The target is a bacterial STAS/SEC14 domain-containing protein. Its binding site combines the edge of a beta strand, where a partner can pair backbone to backbone, with neighbouring helices rich in tryptophan and leucine.

The target's sequence: MKTKKHELTVGIQKVDSSFFLTIKAIGTLTHEDYKTITPMIDSAVEGITNPRIRAIVDCTELDGWELEAAWDDLKLGLKHGNEFEKIAIINSKTWIKVGSKIAAWFIQGEVKNFENEIEAFEWLNE

The starting design, an 87-residue minibinder: ESERERLLRFMARFFRAIVARLEREDDDDAPEVYVGDRPLSPILAGARTLREQAESIYDALSERDPDFPAERGFTKEEFVDEYAAAQ

In silico complex, binder last:
């Protein structure tokens, strides 16, 4: 039996009329991680008409995920997908890009992959 | 298309894409995928068809998360059909 390792850092802050969501995931993304992420988003946008979110998701140390987390991610996309303006994903590995393409089905804004944080932040602030 | 139909189709396609990626074992870019603390590849080891893969995935998720069948609004057979039909 293999013990999964993981570490998750999540933050969200309001800047003017927009929200910045930051996520760094290390190791295996899990269902438990979404127990943190989903309520933070739900709470941040509660009562706000037409909220706008820009996100940076650092996946450079992400090794994989639980299928349960993939299900959680799809539910999040169905509920909040039209609130995301831009999602910058830091990791250009092929399997990450598959996830990015699926996320783009739910997002009215843009989803892009970047090799590094600097390019991602520059794009998010355009 | 209804929200239910979109969810079913996207979930089936996403899981199908994940499995196809894992089957490329000579690819250093392959992710580690789990159901709970169990790696996915052994869960699929006995599956000889796309339908059997879908059944194994659905069963593993339902066993790990008792809310999974109730939350999605579709049946095992509907998921299996969509998974097998995914491109």
């Amino acid at each position: 039996m293999k013990t999964k390792k993981h570490e998750l850092t999540v933050g969200i802050q309001k800047v003017d009329s927009s929200f910045f969501l930051t996520i760094k995931a290390i190791g295996t993304l899990t269902h438990e991680d979404y127990k943190t992420i989903t309520p933070m988003i739900d709470s941040a946008v509660e009562g706000i008409t037409n909220p706008r979110i820009r996100a940076i998701v650092d996946c450079t140390e992400l090794d994989g995920w639980e299928l349960e987390a993939a299900w959680d991610d799809l539910k999040l996309g169905l509920k909040h997908g039209n609130e995301f303006e831009k999602i910058a994903i830091i990791n250009s590995k092929t399997w990450i890009k598959v996830g990015s393409k699926i996320a783009a089905w739910f997002i009215q804004g843009e989803v892009k992959n970047f090799e590094n944080e600097i390019e991602a932040f520059e794009w998010l602030n355009e | 298309e209804s929200e239910r139909e979109r969810l079913l189709r996207f979930m089936a396609r996403f899981f199908r894409a994940i499995v196809a990626r894992l089957e490329r074992e000579d690819d250093d870019d392959a992710p580690e995928v789990y159901v709970g603390d169990r790696p996915l590849s052994p869960i699929l080891a006995g599956a000889r068809t796309l339908r059997e893969q879908a059944e194994s995935i659905y069963d593993a998720l339902s066993e790990r998360d008792p809310d999974f069948p109730a939350e999605r609004g579709f049946t095992k057979e509907e998921f299996v059909d969509e998974y097998a039909a995914a491109q």

At the outset, the binder laid its first helix against the target's W71, L74, L78 and W105, and paired a short strand with the target's D63, W65 and L67. Every structure and binding effect described here was evaluated by computer, and none was measured. Each round made substitutions in the working design, meaning the best binder so far, and was compared with it.

Round 1 combined D29W and P31R in the loop leading into the binder's strand. D29 had touched the target's K93 and hydrogen bonded to T94 and W95, while P31 rested on W95. Introduced into the working design, the pair produced a large loss in predicted binding. No reliable pose emerged. Removing the aspartate's hydrogen bonds or the proline's rigidity could each have been responsible.

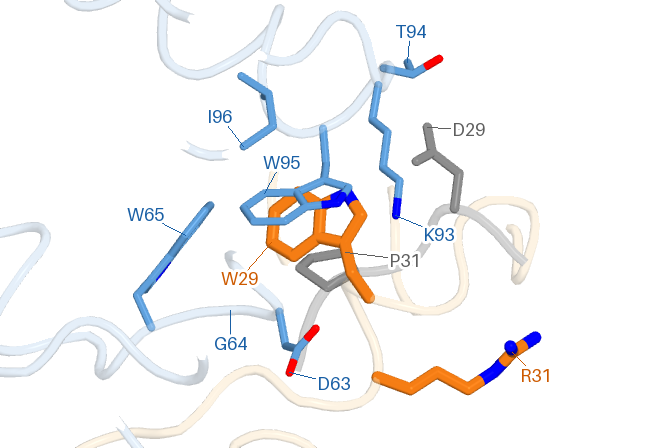
D29W and P31R laid onto the earlier pose near the target's K93, T94 and W95, with old side chains in gray, new ones in orange and target residues in blue. Only one of the repeated predictions is pictured each time, with dashes for its possible hydrogen bonds; the text goes by what most predictions agree on, which may be fewer bonds.

Round 2 paired G36N with R64K. The backbone of the binder's G36 had hydrogen bonded to the target's K4 and E68, and R64 had formed a salt bridge with E68. With these substitutions, the binder's modelled hold loosened sharply, and its placement became uncertain. Lysine keeps arginine's charge, which made the glycine the likelier suspect, though this round could not separate them.

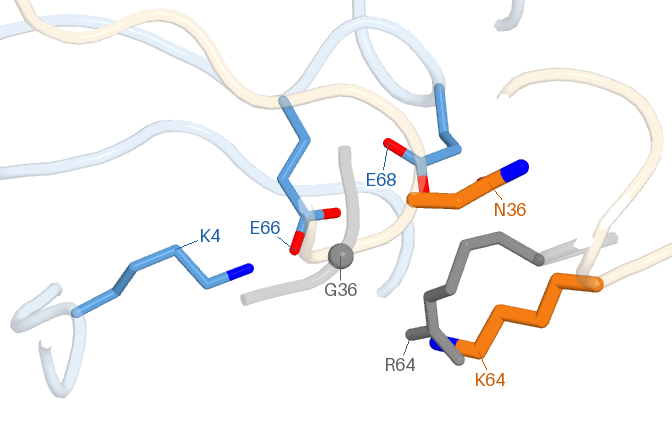
G36N and R64K laid onto the earlier pose, beside the target's K4, E66 and E68.

Round 3 tried P31L alone, replacing the proline that lay against the target's W95. Carrying it, the binder was predicted to bind worse than the working design, again without a dependable pose. Leucine is hydrophobic too, so the proline may have mattered for how it shaped the loop.

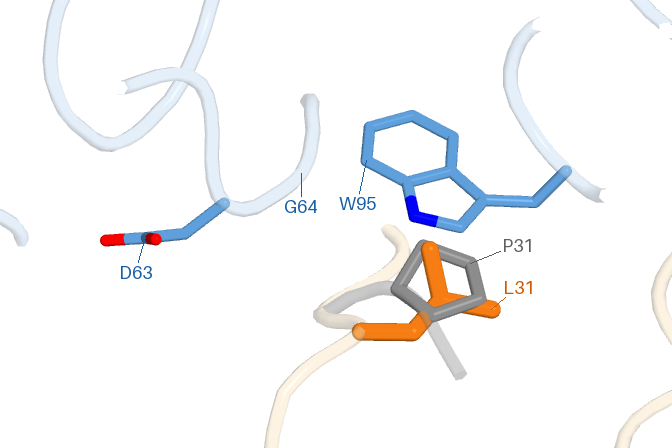
P31L laid onto the earlier pose, with the target's D63, G64 and W95.

Round 4 made F10L in the first helix, where the phenylalanine had leaned on the target's W105 and F106. The substitution produced a gain in predicted binding and joined the working design. L10 touched L78 and W105, and the binder's F14 reached L74, while R21 lost the target's T94 and D29 lost its bond to W95. The smaller side chain probably let the helix settle closer to the target's leucines.

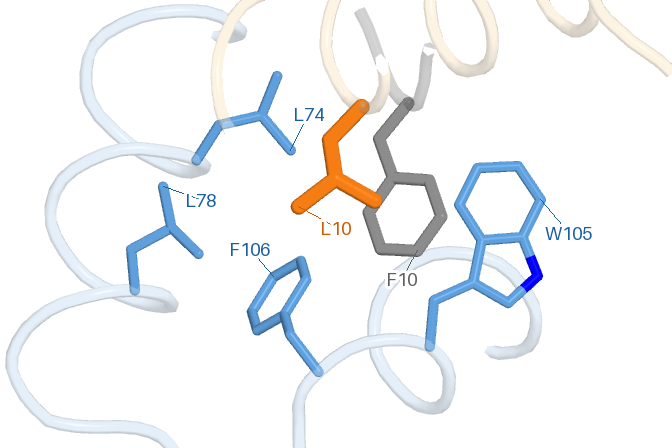
F10L among the target's L74, L78, W105 and F106.

Round 5 tested E32M in the binder's strand. E32 had paired through its backbone with the target's D63 and W65, holding its negative charge close to that of D63. With methionine there, the computed hold was essentially unchanged, and the glutamate stayed. M32 kept the pairing and removed the like charge, suggesting that the backbone did most of the work at this stage.

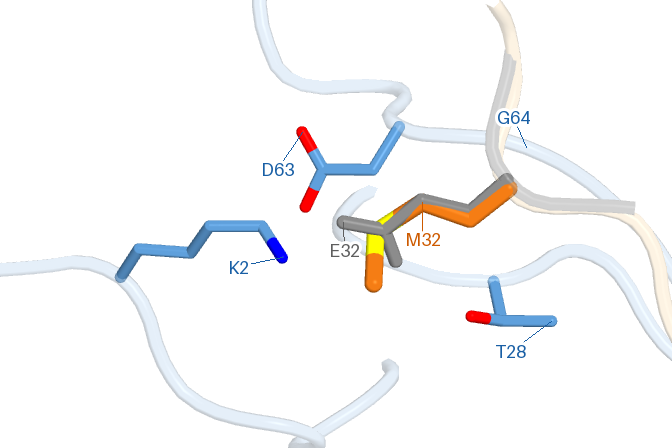
E32M beside the target's K2, T28, D63 and G64.

Round 6 introduced D37K at a loop position that had only grazed the target's M1, K2 and K4. Carrying it, the binder was expected to bind far worse than the working design, and it could not be placed with confidence. Putting a positive charge near the target's lysines plausibly turned attraction into repulsion, even across so light a contact.

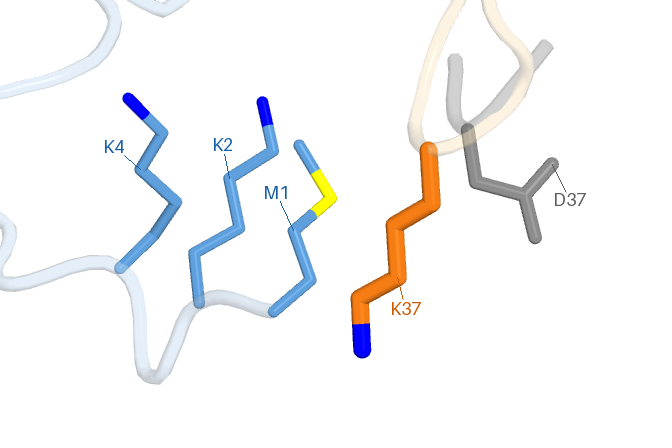
D37K near the target's M1, K2 and K4.

Round 7 took G36N on its own, at a glycine whose backbone now bonded to the target's E68. The substitution produced a large loss in predicted binding and left no trustworthy pose. It was therefore damaging without R64K. Glycine allows backbone angles and close approaches that other residues find difficult, and this loop probably depended on that freedom.

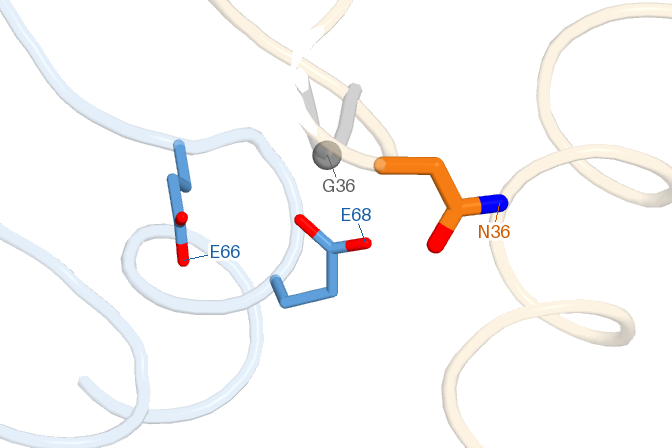
G36N next to the target's E66 and E68.

Round 8 made M11R in the first helix, where methionine had touched the target's W71 and L74. With arginine, the modelled hold tightened, and the substitution was kept. R11 lay against W71, and the binder's L10, F14 and F15 all gained contact with that ring. Meanwhile L10 and R13 left the target's W105, and L7 left L78. Arginine's long, flat-tipped side chain suits a tryptophan face, and the helix appeared to regroup around this one.

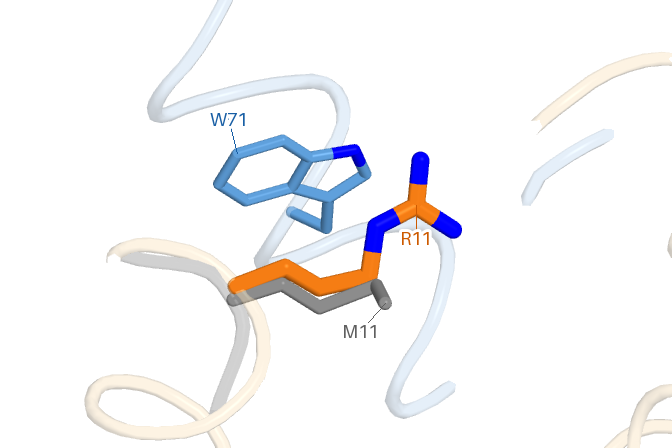
M11R at the target's W71, with the old binder laid onto the new pose.

Round 9 combined V33L and L61K. The binder's V33 had rested on the target's W65, and L61 had just brushed E68. Carrying both, the binder was predicted to bind far worse than the working design. L33 still touched W65 and K61 pressed against E68, but the binder's P31 lost W65 and V35 lost L67. Leucine favors strands less than valine does and may have disturbed its neighbours, though neither substitution was tested alone.

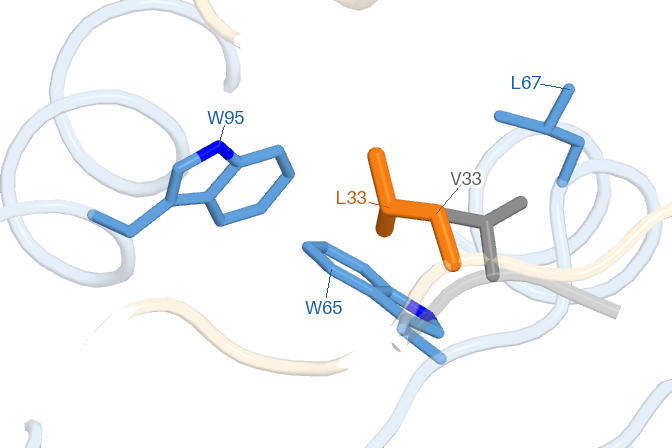
V33L with the target's W65, L67 and W95.

Round 10 tried I18V, trimming a helix residue that sat against the target's L67. It produced no net change in predicted binding, so isoleucine remained. V18 still reached L67, and the extra methyl group of isoleucine seemed to add little.

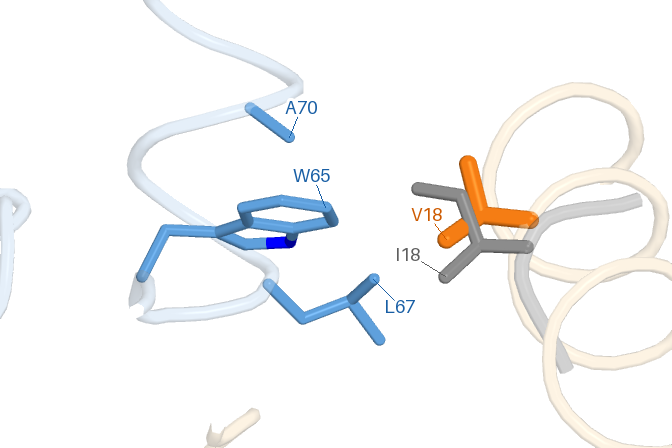
I18V near the target's W65, L67 and A70.

Round 11 brought together F15Y and Y83F. The binder's F15 had touched the target's L67 and W71, whereas Y83, in the fourth helix, had no lasting contact. With the pair, the computed hold tightened, and both were carried forward. Y15 kept the ring contacts and added a hydrogen bond to the backbone of L67. The binder's V33 also gained L67, and R64 formed a salt bridge with E66. The new hydroxyl is an appealing explanation, but an indirect effect of Y83F cannot be excluded.

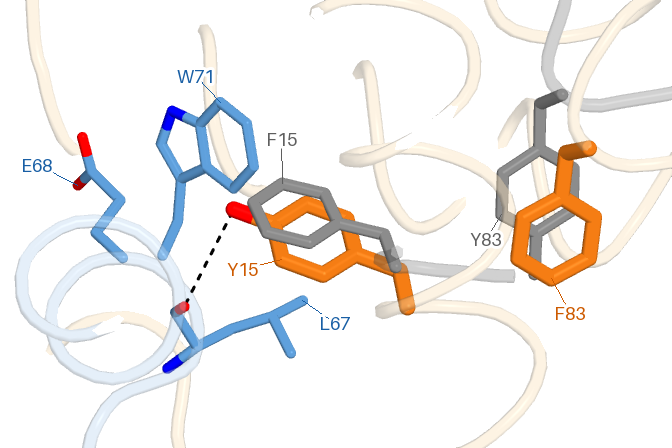
F15Y and Y83F, with the target's L67, E68 and W71.

Round 12 paired D27P with Y34Q. D27 had made no steady contact, while Y34 lay on the target's T28 and E66 and paired through its backbone with W65 and L67. Carrying these substitutions, the binder was predicted to bind better, and it became the working design.

Q34 kept the pairing but shed the side-chain contacts, and P27 stayed clear of the target. The binder's E32 gained a hydrogen bond to T28, G36 bonded to E66, and R21 reached V98, while D29 let go of K93 and T94. Removing the ring may have made room along the strand, or proline may have stiffened the loop before it.

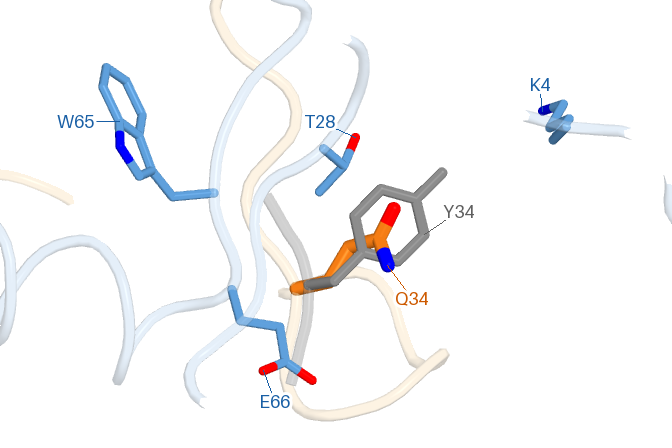
Y34Q beside the target's K4, T28, W65 and E66.

Round 13 tested E32L. By now the glutamate bonded to the target's T28 as well as pairing with D63 and W65. Introduced into the working design, leucine produced a loss in predicted binding. The pairing survived, the binder's Q34 took up a bond to T28, and L61 touched E68. Methionine may have been tolerated earlier because E32 then had no T28 bond to lose, although leucine's branched shape could also have fitted less well.

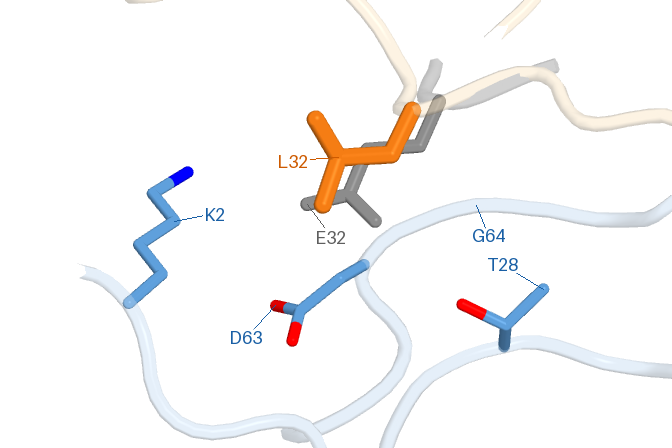
E32L beside the target's K2, T28, D63 and G64.

Round 14 combined I18T and R64Q. The binder's I18 had lightly touched the target's L67 and A70, and R64 had held the salt bridge with E66. With both replaced, the modelled hold loosened sharply. T18 only skimmed L67, and Q64 made no lasting contact. The binder's V33 gained W65, but L10 and F14 came away from W71, and F14 from L74. Either the lost charge pair or a polar residue on the helix's hydrophobic face could have contributed.

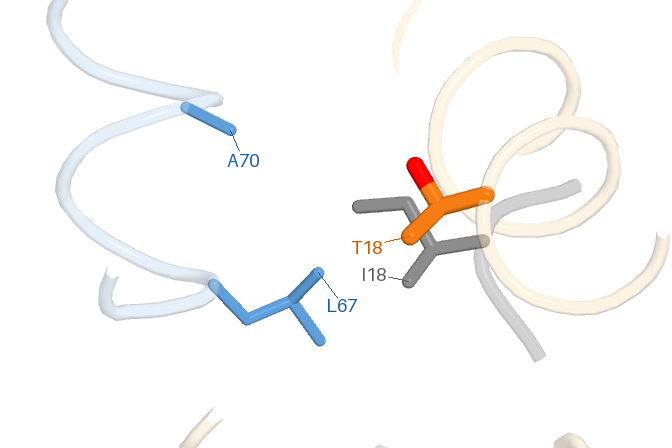
I18T near the target's L67 and A70.

Round 15 paired I18V with L40M, at binder positions that had both grazed the target's L67, with I18 also near A70. Carrying them, the binder was expected to bind worse than the working design. Both new side chains met L67, and V18 and V33 touched W65, but L10 lost the target's L78 and E32 lost its bond to T28. The earlier neutral result for I18V casts suspicion on L40M, though the working design had changed in between.

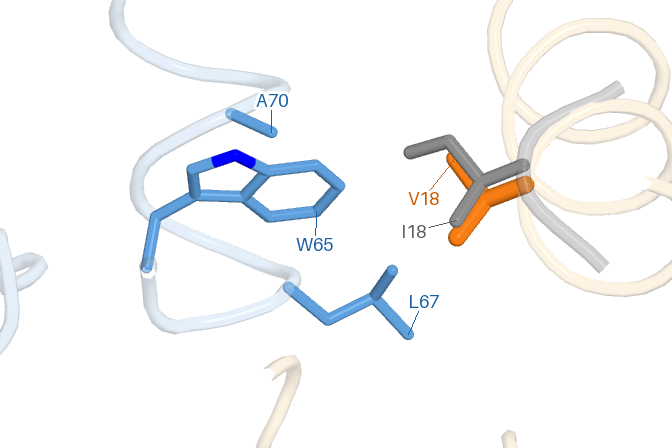
I18V with the target's W65, L67 and A70.

Round 16 made F14E, replacing a ring that had nestled among the target's A70, W71 and L74. The substitution produced a large loss in predicted binding. E14 touched only A70, and the binder's L10 lost L78. The binder's V33 gained W65, while R72 came near the like-charged K75 of the target. A carboxylate is costly to bury and probably could not replace the ring's hydrophobic packing.

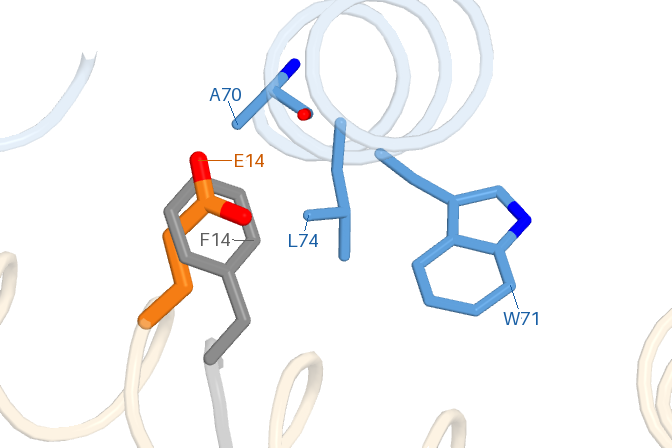
F14E among the target's A70, W71 and L74.

The best design overall came from round 12 and carried F10L, M11R, F15Y, D27P, Y34Q and Y83F. It had a confidently modelled interface and was predicted to bind far better than the starting design.

Its sequence: ESERERLLRLRARFYRAIVARLEREDPDDAPEVQVGDRPLSPILAGARTLREQAESIYDALSERDPDFPAERGFTKEEFVDEFAAAQ

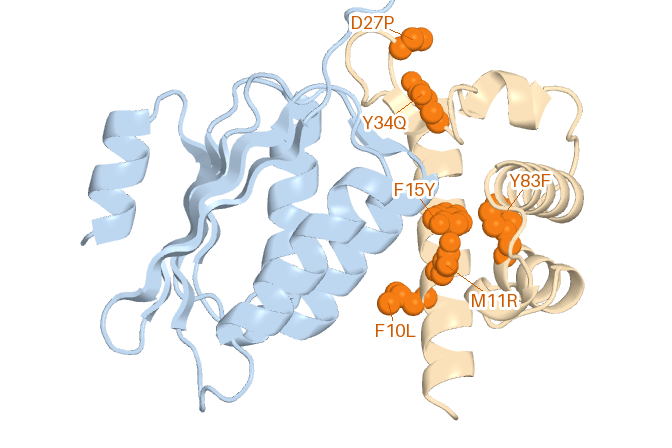
The final complex, with the target in pale blue, the binder in pale orange and side chains that differ from the start as orange spheres.

For this target, the predictions favor a helix gathered around W71 and the nearby leucines. On the binder, that means leucine at 10, arginine at 11, a hydrophobic ring at 14 and an aromatic at 15, where tyrosine can also bond to the backbone of the target's L67. Position 18 accepted either isoleucine or valine when changed alone.

They also favor a strand paired with the target's D63, W65 and L67 through binder positions 32 and 34, with a glutamate at 32 that can reach T28 and no evident need for a ring at 34. The flanking loops did best with proline at 31, against the target's W95, glycine at 36 and aspartate at 37. Valine at 33 and an arginine at 64 facing the target's E66 look worth keeping, though both were only changed alongside other residues. The computed results argue most clearly against an acid at 14, asparagine in place of the glycine at 36, and a positive charge at 37 near the target's N-terminal lysines.